# A nanobody against a bacterial DUF2958 domain

The nanobody covered a stretch of strands on a bacterial DUF2958 domain-containing protein, along with the neighbouring loops and a short helix. This surface mixed aromatic side chains with glutamates.

Target sequence: MKLLTEEIRKLILPLYSTEEVEEKVAVVKFFDPYSSWTWYVIEGEEQENGDYLFFGLVHGFEREYGYFALNELESIDFMGAPRIERDLYFSPTPVSKL

Starting nanobody: QVQLVESGGGLVQPGGSLRLSCAASGFTIDSFTMGWFRQDPGKEREFVAALSTSLGLTAYADSVKGRFTISRDNAKNTLYLQMNNPKPEDTAVYYCARLFAFPRRFYPSGVQYWGQGTQVTVSS

The predicted pose of the binder on its target:
């Protein structure tokens, strides 16, 4: 499945744009169906090499703000196939409700 | 098939130096956040250092800042931990790790794949 579409890119705020925002809003959810890991996207920025840098909530057993790249997510595989999925039913959600 | 194989552990004197290596296979280390954790007997593994080439980020535990350096060699697909001026408190089994992301705080639960570990002993 394609993780980052043109429609999804329009939802993502610029990198660093929510530094002063208390209640951040996650606009995209990526998840690993083979673990508890979920990446919620708040901000992002396209890189010159065509990769995409995300800032958001990284949720495994712990909830931490952090960074992750589109290429990192696309490189996680199961038997050579990409395994990370985008939640197609996810709508913009305040981080406090995640 | 992902494998991480550590080497370079052993006995070192305080104030000396030691370099740990982690040979990775089944993936390219530049595509992921890589790190080092360590463990004393009977304790949980604790974060030492992390590197993401794609994000351009590094992080160190406060206890090793200024003494340890994480690095990599893409041609050899190998991660390193340079341990300068080690202390007896640095005595532990050191583990190479491939992480799910680069969070603000690093927990063992953030590791997708572990190496087998290599013992480092700092003599008193």
């Amino acid at each position: 499945m394609k993780l980052l579409t043109e429609e999804i890119r329009k939802l993502i705020l610029p990198l660093y744009s929510t530094e002063e925002v208390e209640e951040k809003v996650a606009v995209v959810k990526f998840f690993d169906p083979y673990s508890s890991w979920t990446w919620y996207v708040i901000e992002g920025e396209e890189q010159e090499n065509g990769d995409y840098l995300f800032f958001g909530l990284v949720h495994g057993f712990e909830r931490e703000y952090g960074y992750f790249a589109l290429n990192e997510l696309e490189s996680i595989d199961f038997m050579g196939a990409p395994r990370i999925e985008r939640d197609l039913y996810f709508s913009p959600t305040p981080v406090s409700k995640l | 098939q992902v494998q991480l194989v550590e080497s370079g552990g052993g006995l070192v004197q305080p104030g000396g130096s030691l370099r740990l290596s982690c040979a990775a296979s089944g993936f390219t280390i530049d595509s992921f956040t890589m790190g080092w954790f360590r463990q004393d007997p009977g304790k949980e593994r604790e974060f030492v250092a992390a590197l993401s080439t794609s994000l351009g980020l590094t992080a160190y535990a406060d206890s090793v800042k200024g003494r340890f350096t994480i690095s990599r060699d893409n041609a050899k697909n190998t991660l390193y931990l340079q341990m300068n001026n080690p202390k007896p408190e640095d005595t532990a089994v050191y583990y190479c790790a491939r992480l799910f992301a680069f969070p603000r705080r690093f927990y063992p639960s953030g590791v997708q794949y572990w190496g087998q570990g290599t013992q480092v002993t700092v003599s008193s």

Nothing here was measured; all structures and effects were predicted. Numbering runs sequentially along each chain, without an antibody scheme. Every mutation was in the binder, and each variant was built on and compared with the incumbent, the best design so far.

## CDR3 along the strands, CDR1 at the helix

The G110A variant was a keeper, predicted to bind better. Gly110 in CDR3 had only grazed the target's Trp37, whereas alanine packed against it, probably supplying a little extra nonpolar contact. The binder's Arg105 also gained a salt bridge to target Glu64. This became the incumbent.

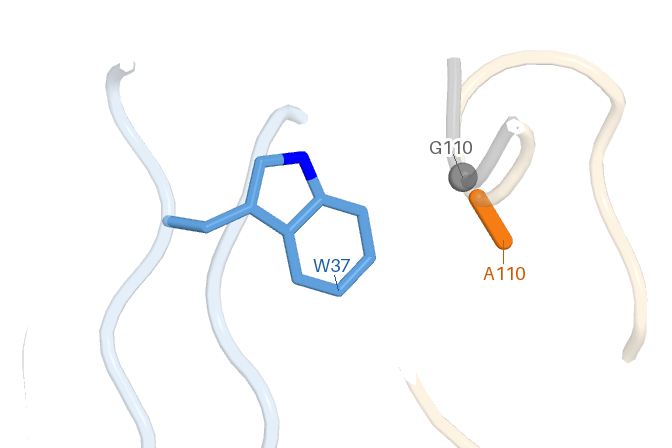
G110A beside target Trp37, with the old side chain gray, the new one orange and target residues blue. Only one of the repeated predictions is pictured each time, with dashes for its possible hydrogen bonds; some don't hold up in repeat predictions, and the text doesn't count them.

F32S + S109K left the predicted hold far looser. Phe32 in CDR1 had rested on the target's Ser75, and Ser109 in CDR3 on its Phe61. The variant had no reliable pose, so neither mutation could be singled out.

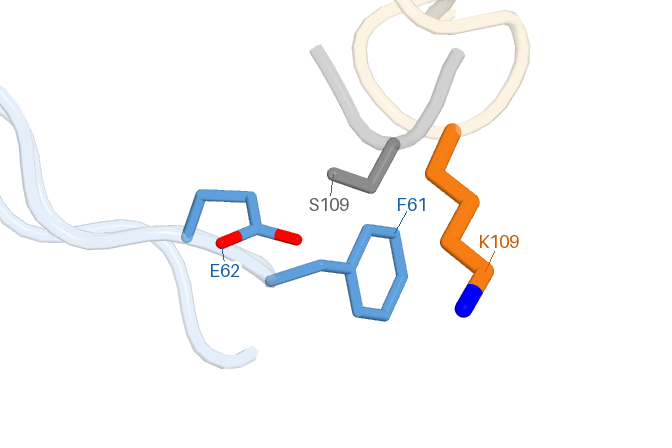
S109K with target Phe61 and Glu62.

For R104P, predicted affinity fell sharply, and no convincing complex emerged. Arg104 in CDR3 had packed on the target's Tyr65 and hydrogen-bonded to it backbone to backbone. Proline lacks an amide hydrogen and restricts the chain, which probably spoiled that pairing.

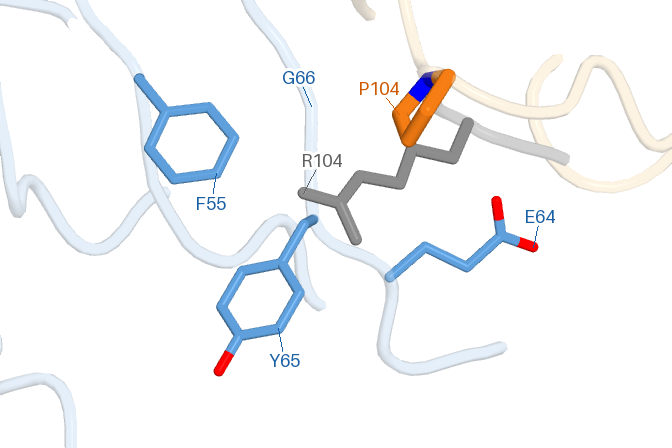
R104P with target Phe55, Glu64, Tyr65 and Gly66.

The S54G + R104P variant was dropped, predicted to bind far worse and lacking a dependable pose. Ser54 in CDR2 had only brushed the target's Asp51, Ala69 and Glu72. Proline alone had already done similar damage, so this said little about glycine.

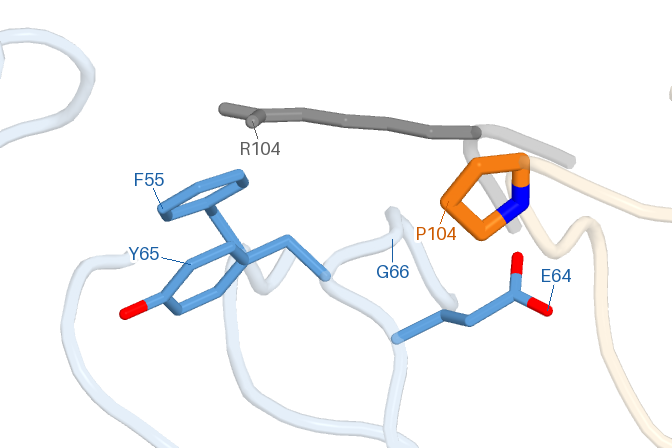
R104P with target Phe55, Glu64, Tyr65 and Gly66 around it.

F32S + S52N loosened the modelled hold. Ser32 merely grazed the target's Glu72, giving up phenylalanine's packing on Ser75, while CDR2 position 52 stayed marginal with either residue. Binder Arg98 gained a hydrogen bond to target Ser75, but binder Leu55 lost its packing on target Tyr67. The missing ring was a plausible, unisolated cause.

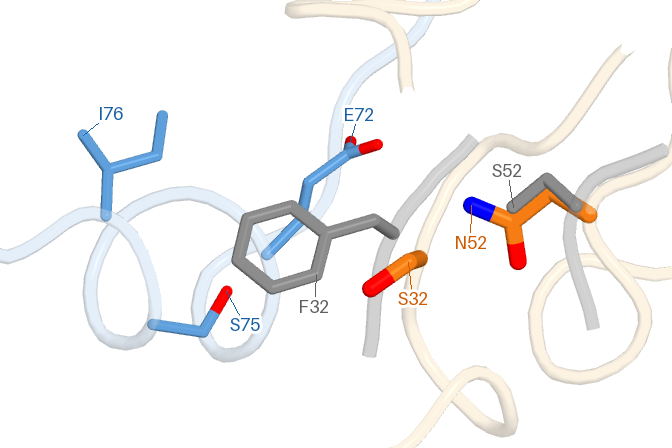
F32S + S52N with target Glu72, Ser75 and Ile76.

With S31R + R105H, predicted affinity declined. Arginine at CDR1 position 31 made only glancing contact with the target's helix, as serine had. His105 still packed on target Glu64, but a hydrogen bond replaced the salt bridge. Histidine, mostly neutral, may have been the poorer partner for a carboxylate.

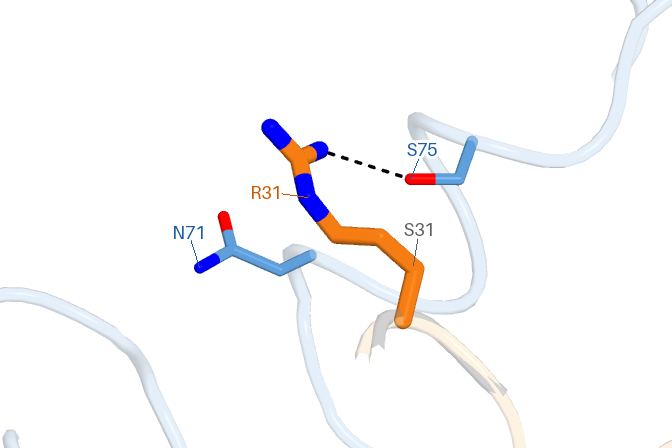
S31R with target Asn71 and Ser75.

## The middle of CDR3 and its neighbours

The A101V + S109K variant was discarded, with far weaker predicted binding and no trustworthy pose. Ala101 had packed on the target's Val58, and Ser109 on its Phe61. Valine may have crowded the strands, but lysine had also featured in an earlier large loss.

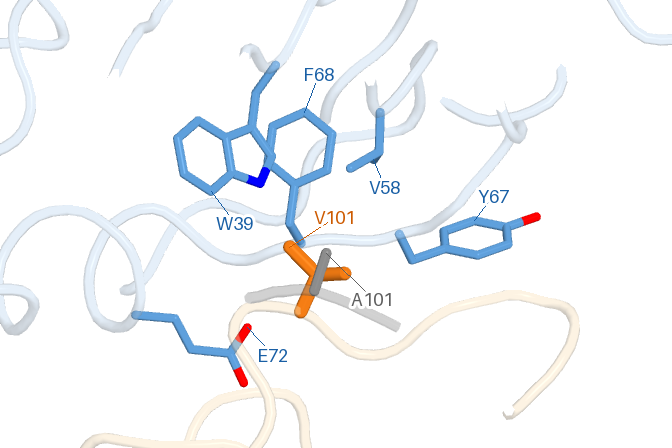
A101V with target Trp39, Val58, Tyr67, Phe68 and Glu72.

T33K + R104F made the computed grip much looser, leaving the pose unresolved. Thr33 in CDR1 had hydrogen-bonded to the target's Glu72 through both backbone and side chain, and Arg104 had lain along its Tyr65. Lysine might seem a natural match for glutamate, but it may not reproduce threonine's short-range geometry. Either mutation could have been responsible.

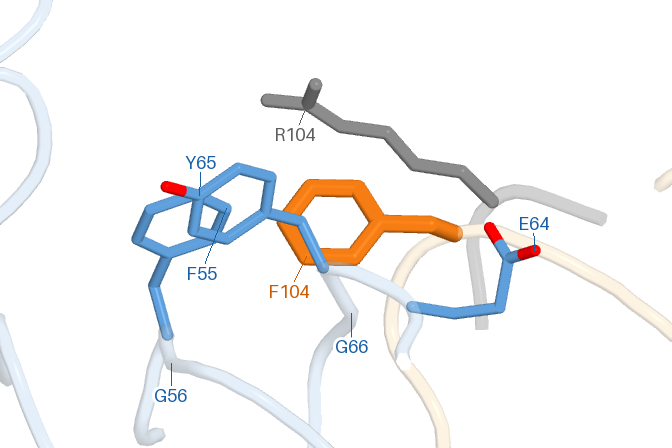
R104F, laid onto the earlier design's pose, with target Phe55, Gly56, Glu64, Tyr65 and Gly66.

For F100L, predicted affinity dropped steeply, with no credible pose. Phe100 had packed against the target's Trp37 and Trp39, with a backbone hydrogen bond to the latter. Leucine kept the hydrophobic character, so shape was the likelier problem.

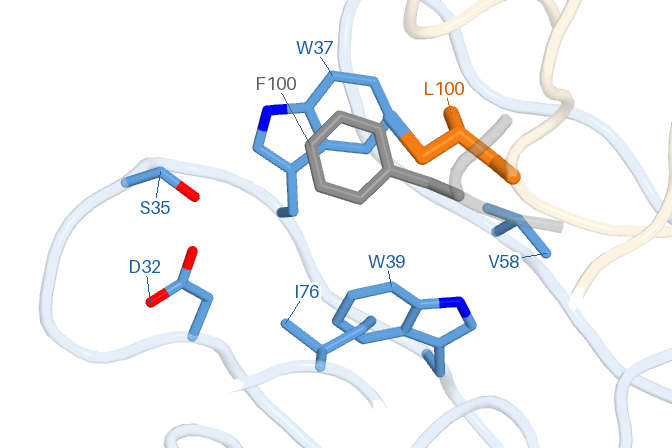
F100L with target Asp32, Ser35, Trp37, Trp39, Val58 and Ile76.

The P103L + Y107R variant was predicted to bind better and became the incumbent. Leu103 kept proline's packing on the target's Glu64 and also reached its Val58. Arg107 kept tyrosine's packing on target Glu62 and exchanged packing on Glu64 for a salt bridge. Added nonpolar contact and complementary charge both made sense here, though their shares could not be separated.

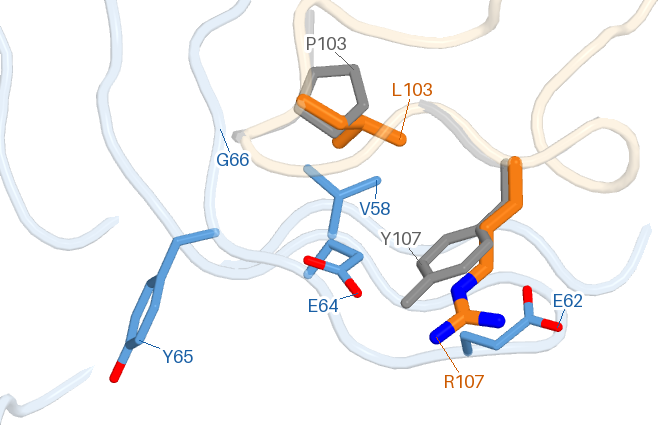
P103L + Y107R with target Val58, Glu62, Glu64, Tyr65 and Gly66.

A101I left the predicted hold far looser, without a reliable pose. Acting alone, it suggested that the space where alanine met the target's Val58 was too tight for a branched side chain, consistent with the valine variant.

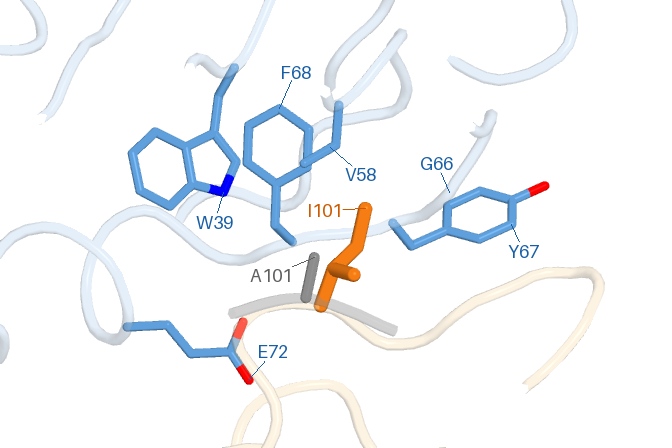
A101I with target Trp39, Val58, Gly66, Tyr67, Phe68 and Glu72.

## The ends of CDR3 and the helix flank

With R107Y + A110D, predicted affinity fell heavily. Tyr107 packed on the target's Phe61 and Glu62 and hydrogen-bonded to Glu62, but the salt bridge to Glu64 was gone. Asp110 still met target Trp37 while bringing negative charge near Glu64, so electrostatics probably suffered at both positions. Other losses included binder Phe100's backbone bond to target Trp39.

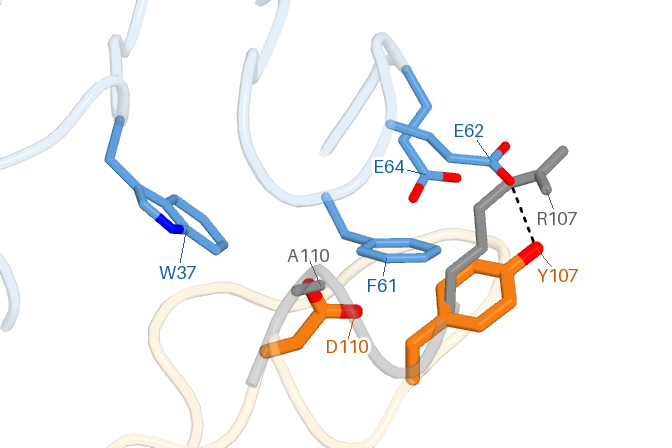
R107Y + A110D with target Trp37, Phe61, Glu62 and Glu64.

The R98G + F102Y variant was rejected, predicted to bind far worse. Arg98 had hardly reached the target's Ile76, and glycine made no lasting contact. Tyr102 kept phenylalanine's backbone pairing with target Tyr67. Some packing appeared at the helix, but the binder's Leu55 and Leu57 lost contacts along the target's Tyr67 to Ala69. Glycine may have loosened the base of CDR3, though the contacts left the cause open.

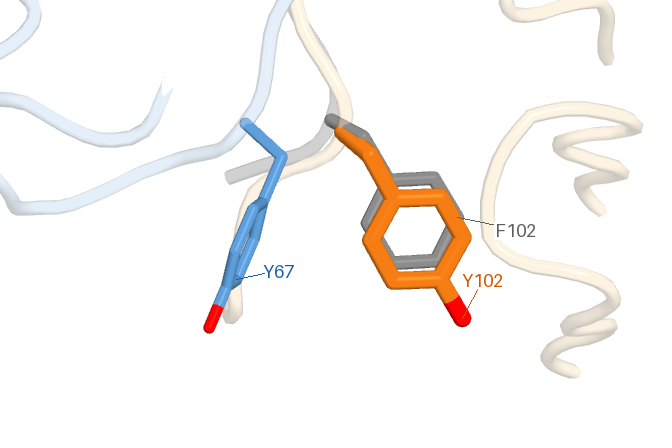
F102Y with target Tyr67.

F32V weakened the modelled grip. Valine only skimmed the target's Glu72 and Ser75, where phenylalanine had packed on Ser75. Binder Ser31 lost its hydrogen bond to target Asn71, although binder Arg98 gained one to Ser75. Like serine, valine seemed too short to lie against the helix.

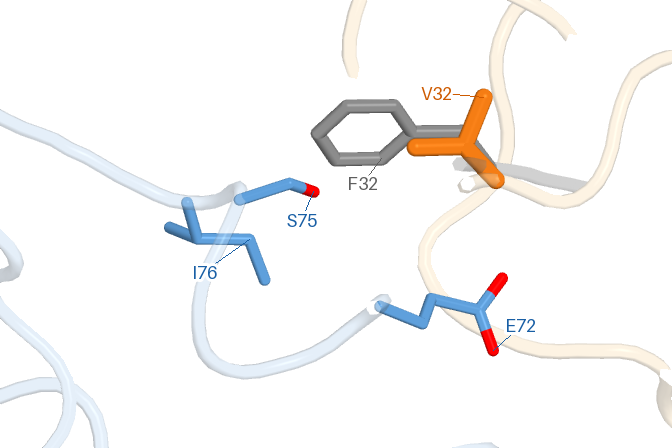
F32V with target Glu72, Ser75 and Ile76.

For F100E + L103I, predicted affinity plunged and the pose was uncertain. Phe100 had packed on the target's Trp37 and Trp39, and Leu103 on its Val58 and Glu64. Burying a carboxylate against tryptophans was probably costly, but isoleucine's part remained unknown.

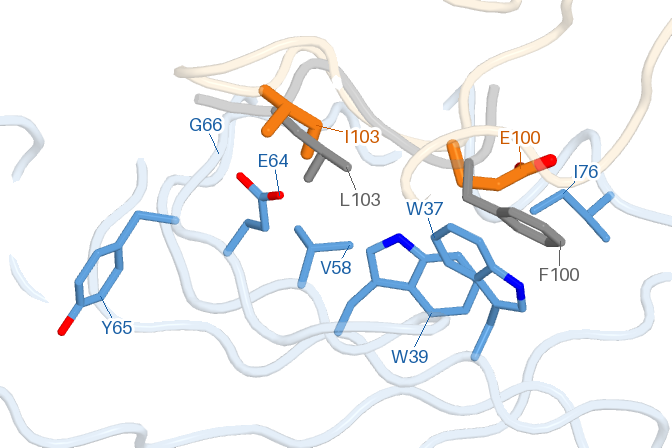
F100E + L103I with target Trp37, Trp39, Val58, Glu64, Tyr65, Gly66 and Ile76.

The A110I variant was dropped, with much weaker predicted binding. Isoleucine packed on the target's Trp37 as alanine had, and binder Ser31 lost its bond to target Asn71. These contacts hardly explained so large a loss; the extra bulk may have shifted the binder.

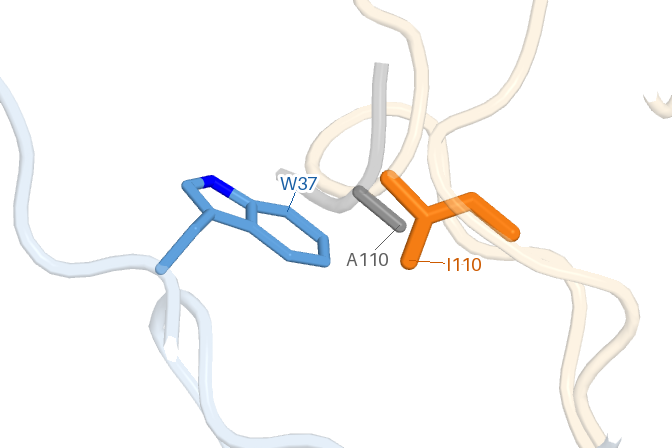
A110I with target Trp37.

## CDR2 and the aromatic patches

L55I + L57K tightened the predicted hold, giving a new incumbent. In CDR2, Ile55 kept leucine's packing on the target's Leu53, Tyr67 and Phe68 but gave up Ala69. Lys57 packed on target Tyr67 as leucine had. Lysine can lay its carbon chain on a ring while its charge stays in water, but the contacts did not explain the gain or divide the credit.

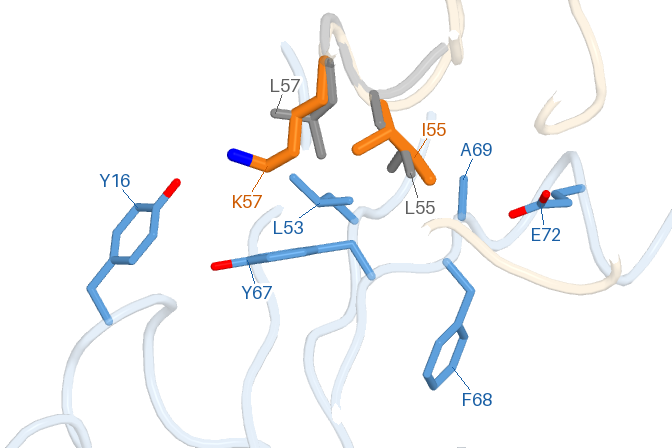
L55I + L57K with target Tyr16, Leu53, Tyr67, Phe68, Ala69 and Glu72.

With R98K + A110D, predicted affinity was greatly diminished. Lys98 hydrogen-bonded to the target's Ser75, where arginine had no stable contact, and Asp110 stayed against its Trp37. Packing on the helix rearranged, binder Ile55 left target Phe68, and binder Phe100 lost its backbone bond to target Trp39. Both aspartate variants lost that bond, casting suspicion on the acid without isolating it.

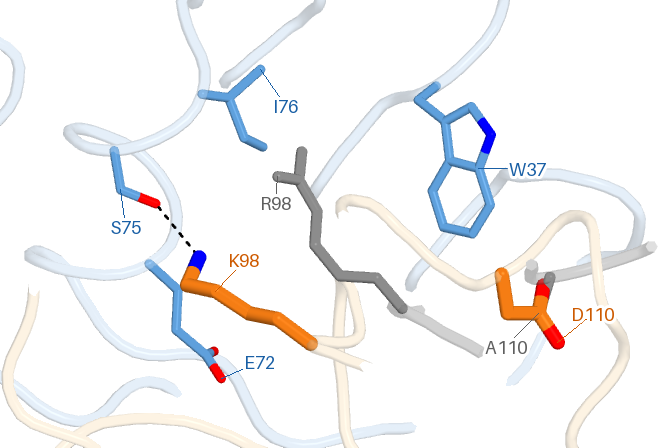
R98K + A110D with target Trp37, Glu72, Ser75 and Ile76.

The F100V variant brought no real gain or loss in predicted binding, so the incumbent stayed. Valine kept phenylalanine's contacts with the target's Trp37 and Trp39, including the backbone bond, and added Val58. Binder Ala101 moved from target Val58 to Phe68, while binder Arg107 and Ala110 lost packing. A ring was apparently dispensable. Valine's strand-friendly branching may explain why it was tolerated where leucine was not.

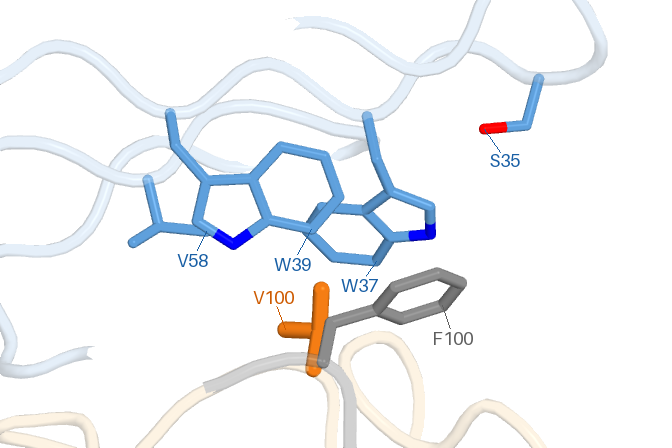
F100V with target Ser35, Trp37, Trp39 and Val58.

## What the target wants from a binder

The best design carried L55I + L57K + P103L + Y107R + G110A. It was predicted to bind far better than the start, with a confidently modelled interface.

Final nanobody: QVQLVESGGGLVQPGGSLRLSCAASGFTIDSFTMGWFRQDPGKEREFVAALSTSIGKTAYADSVKGRFTISRDNAKNTLYLQMNNPKPEDTAVYYCARLFAFLRRFRPSAVQYWGQGTQVTVSS

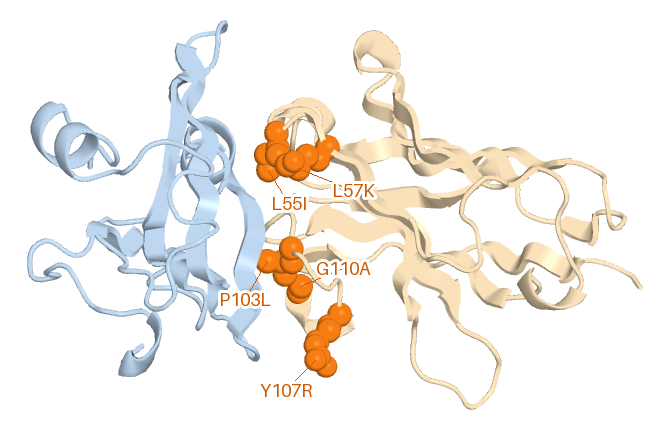
The final complex, target pale blue and binder pale orange, with side chains that differ from the start as orange spheres.

The predictions favored a CDR3 that paired its backbone with the target's strands: binder position 100 with Trp39, 102 with Tyr67 and 104 with Tyr65. Around those bonds, they preferred phenylalanine or valine at 100, alanine at 101 and alanine at 110, against the target's tryptophans and Val58.

Near the target's Glu62 and Glu64, the favored combination was binder Leu103, Arg105 and Arg107, although the final model showed the arginines packing rather than forming salt bridges. In CDR1, bulky Phe32 suited the target's helix, and Thr33 bonded to its Glu72. In CDR2, Ile55 and Lys57 were favored as a pair over the target's Tyr67.

The clearest predicted liabilities in the binder were proline at 104, leucine at 100, isoleucine at 101 or 110, and a smaller side chain at 32. Acids at 100 or 110 and lysine at 109 also looked unfavorable, but were only tried alongside other mutations.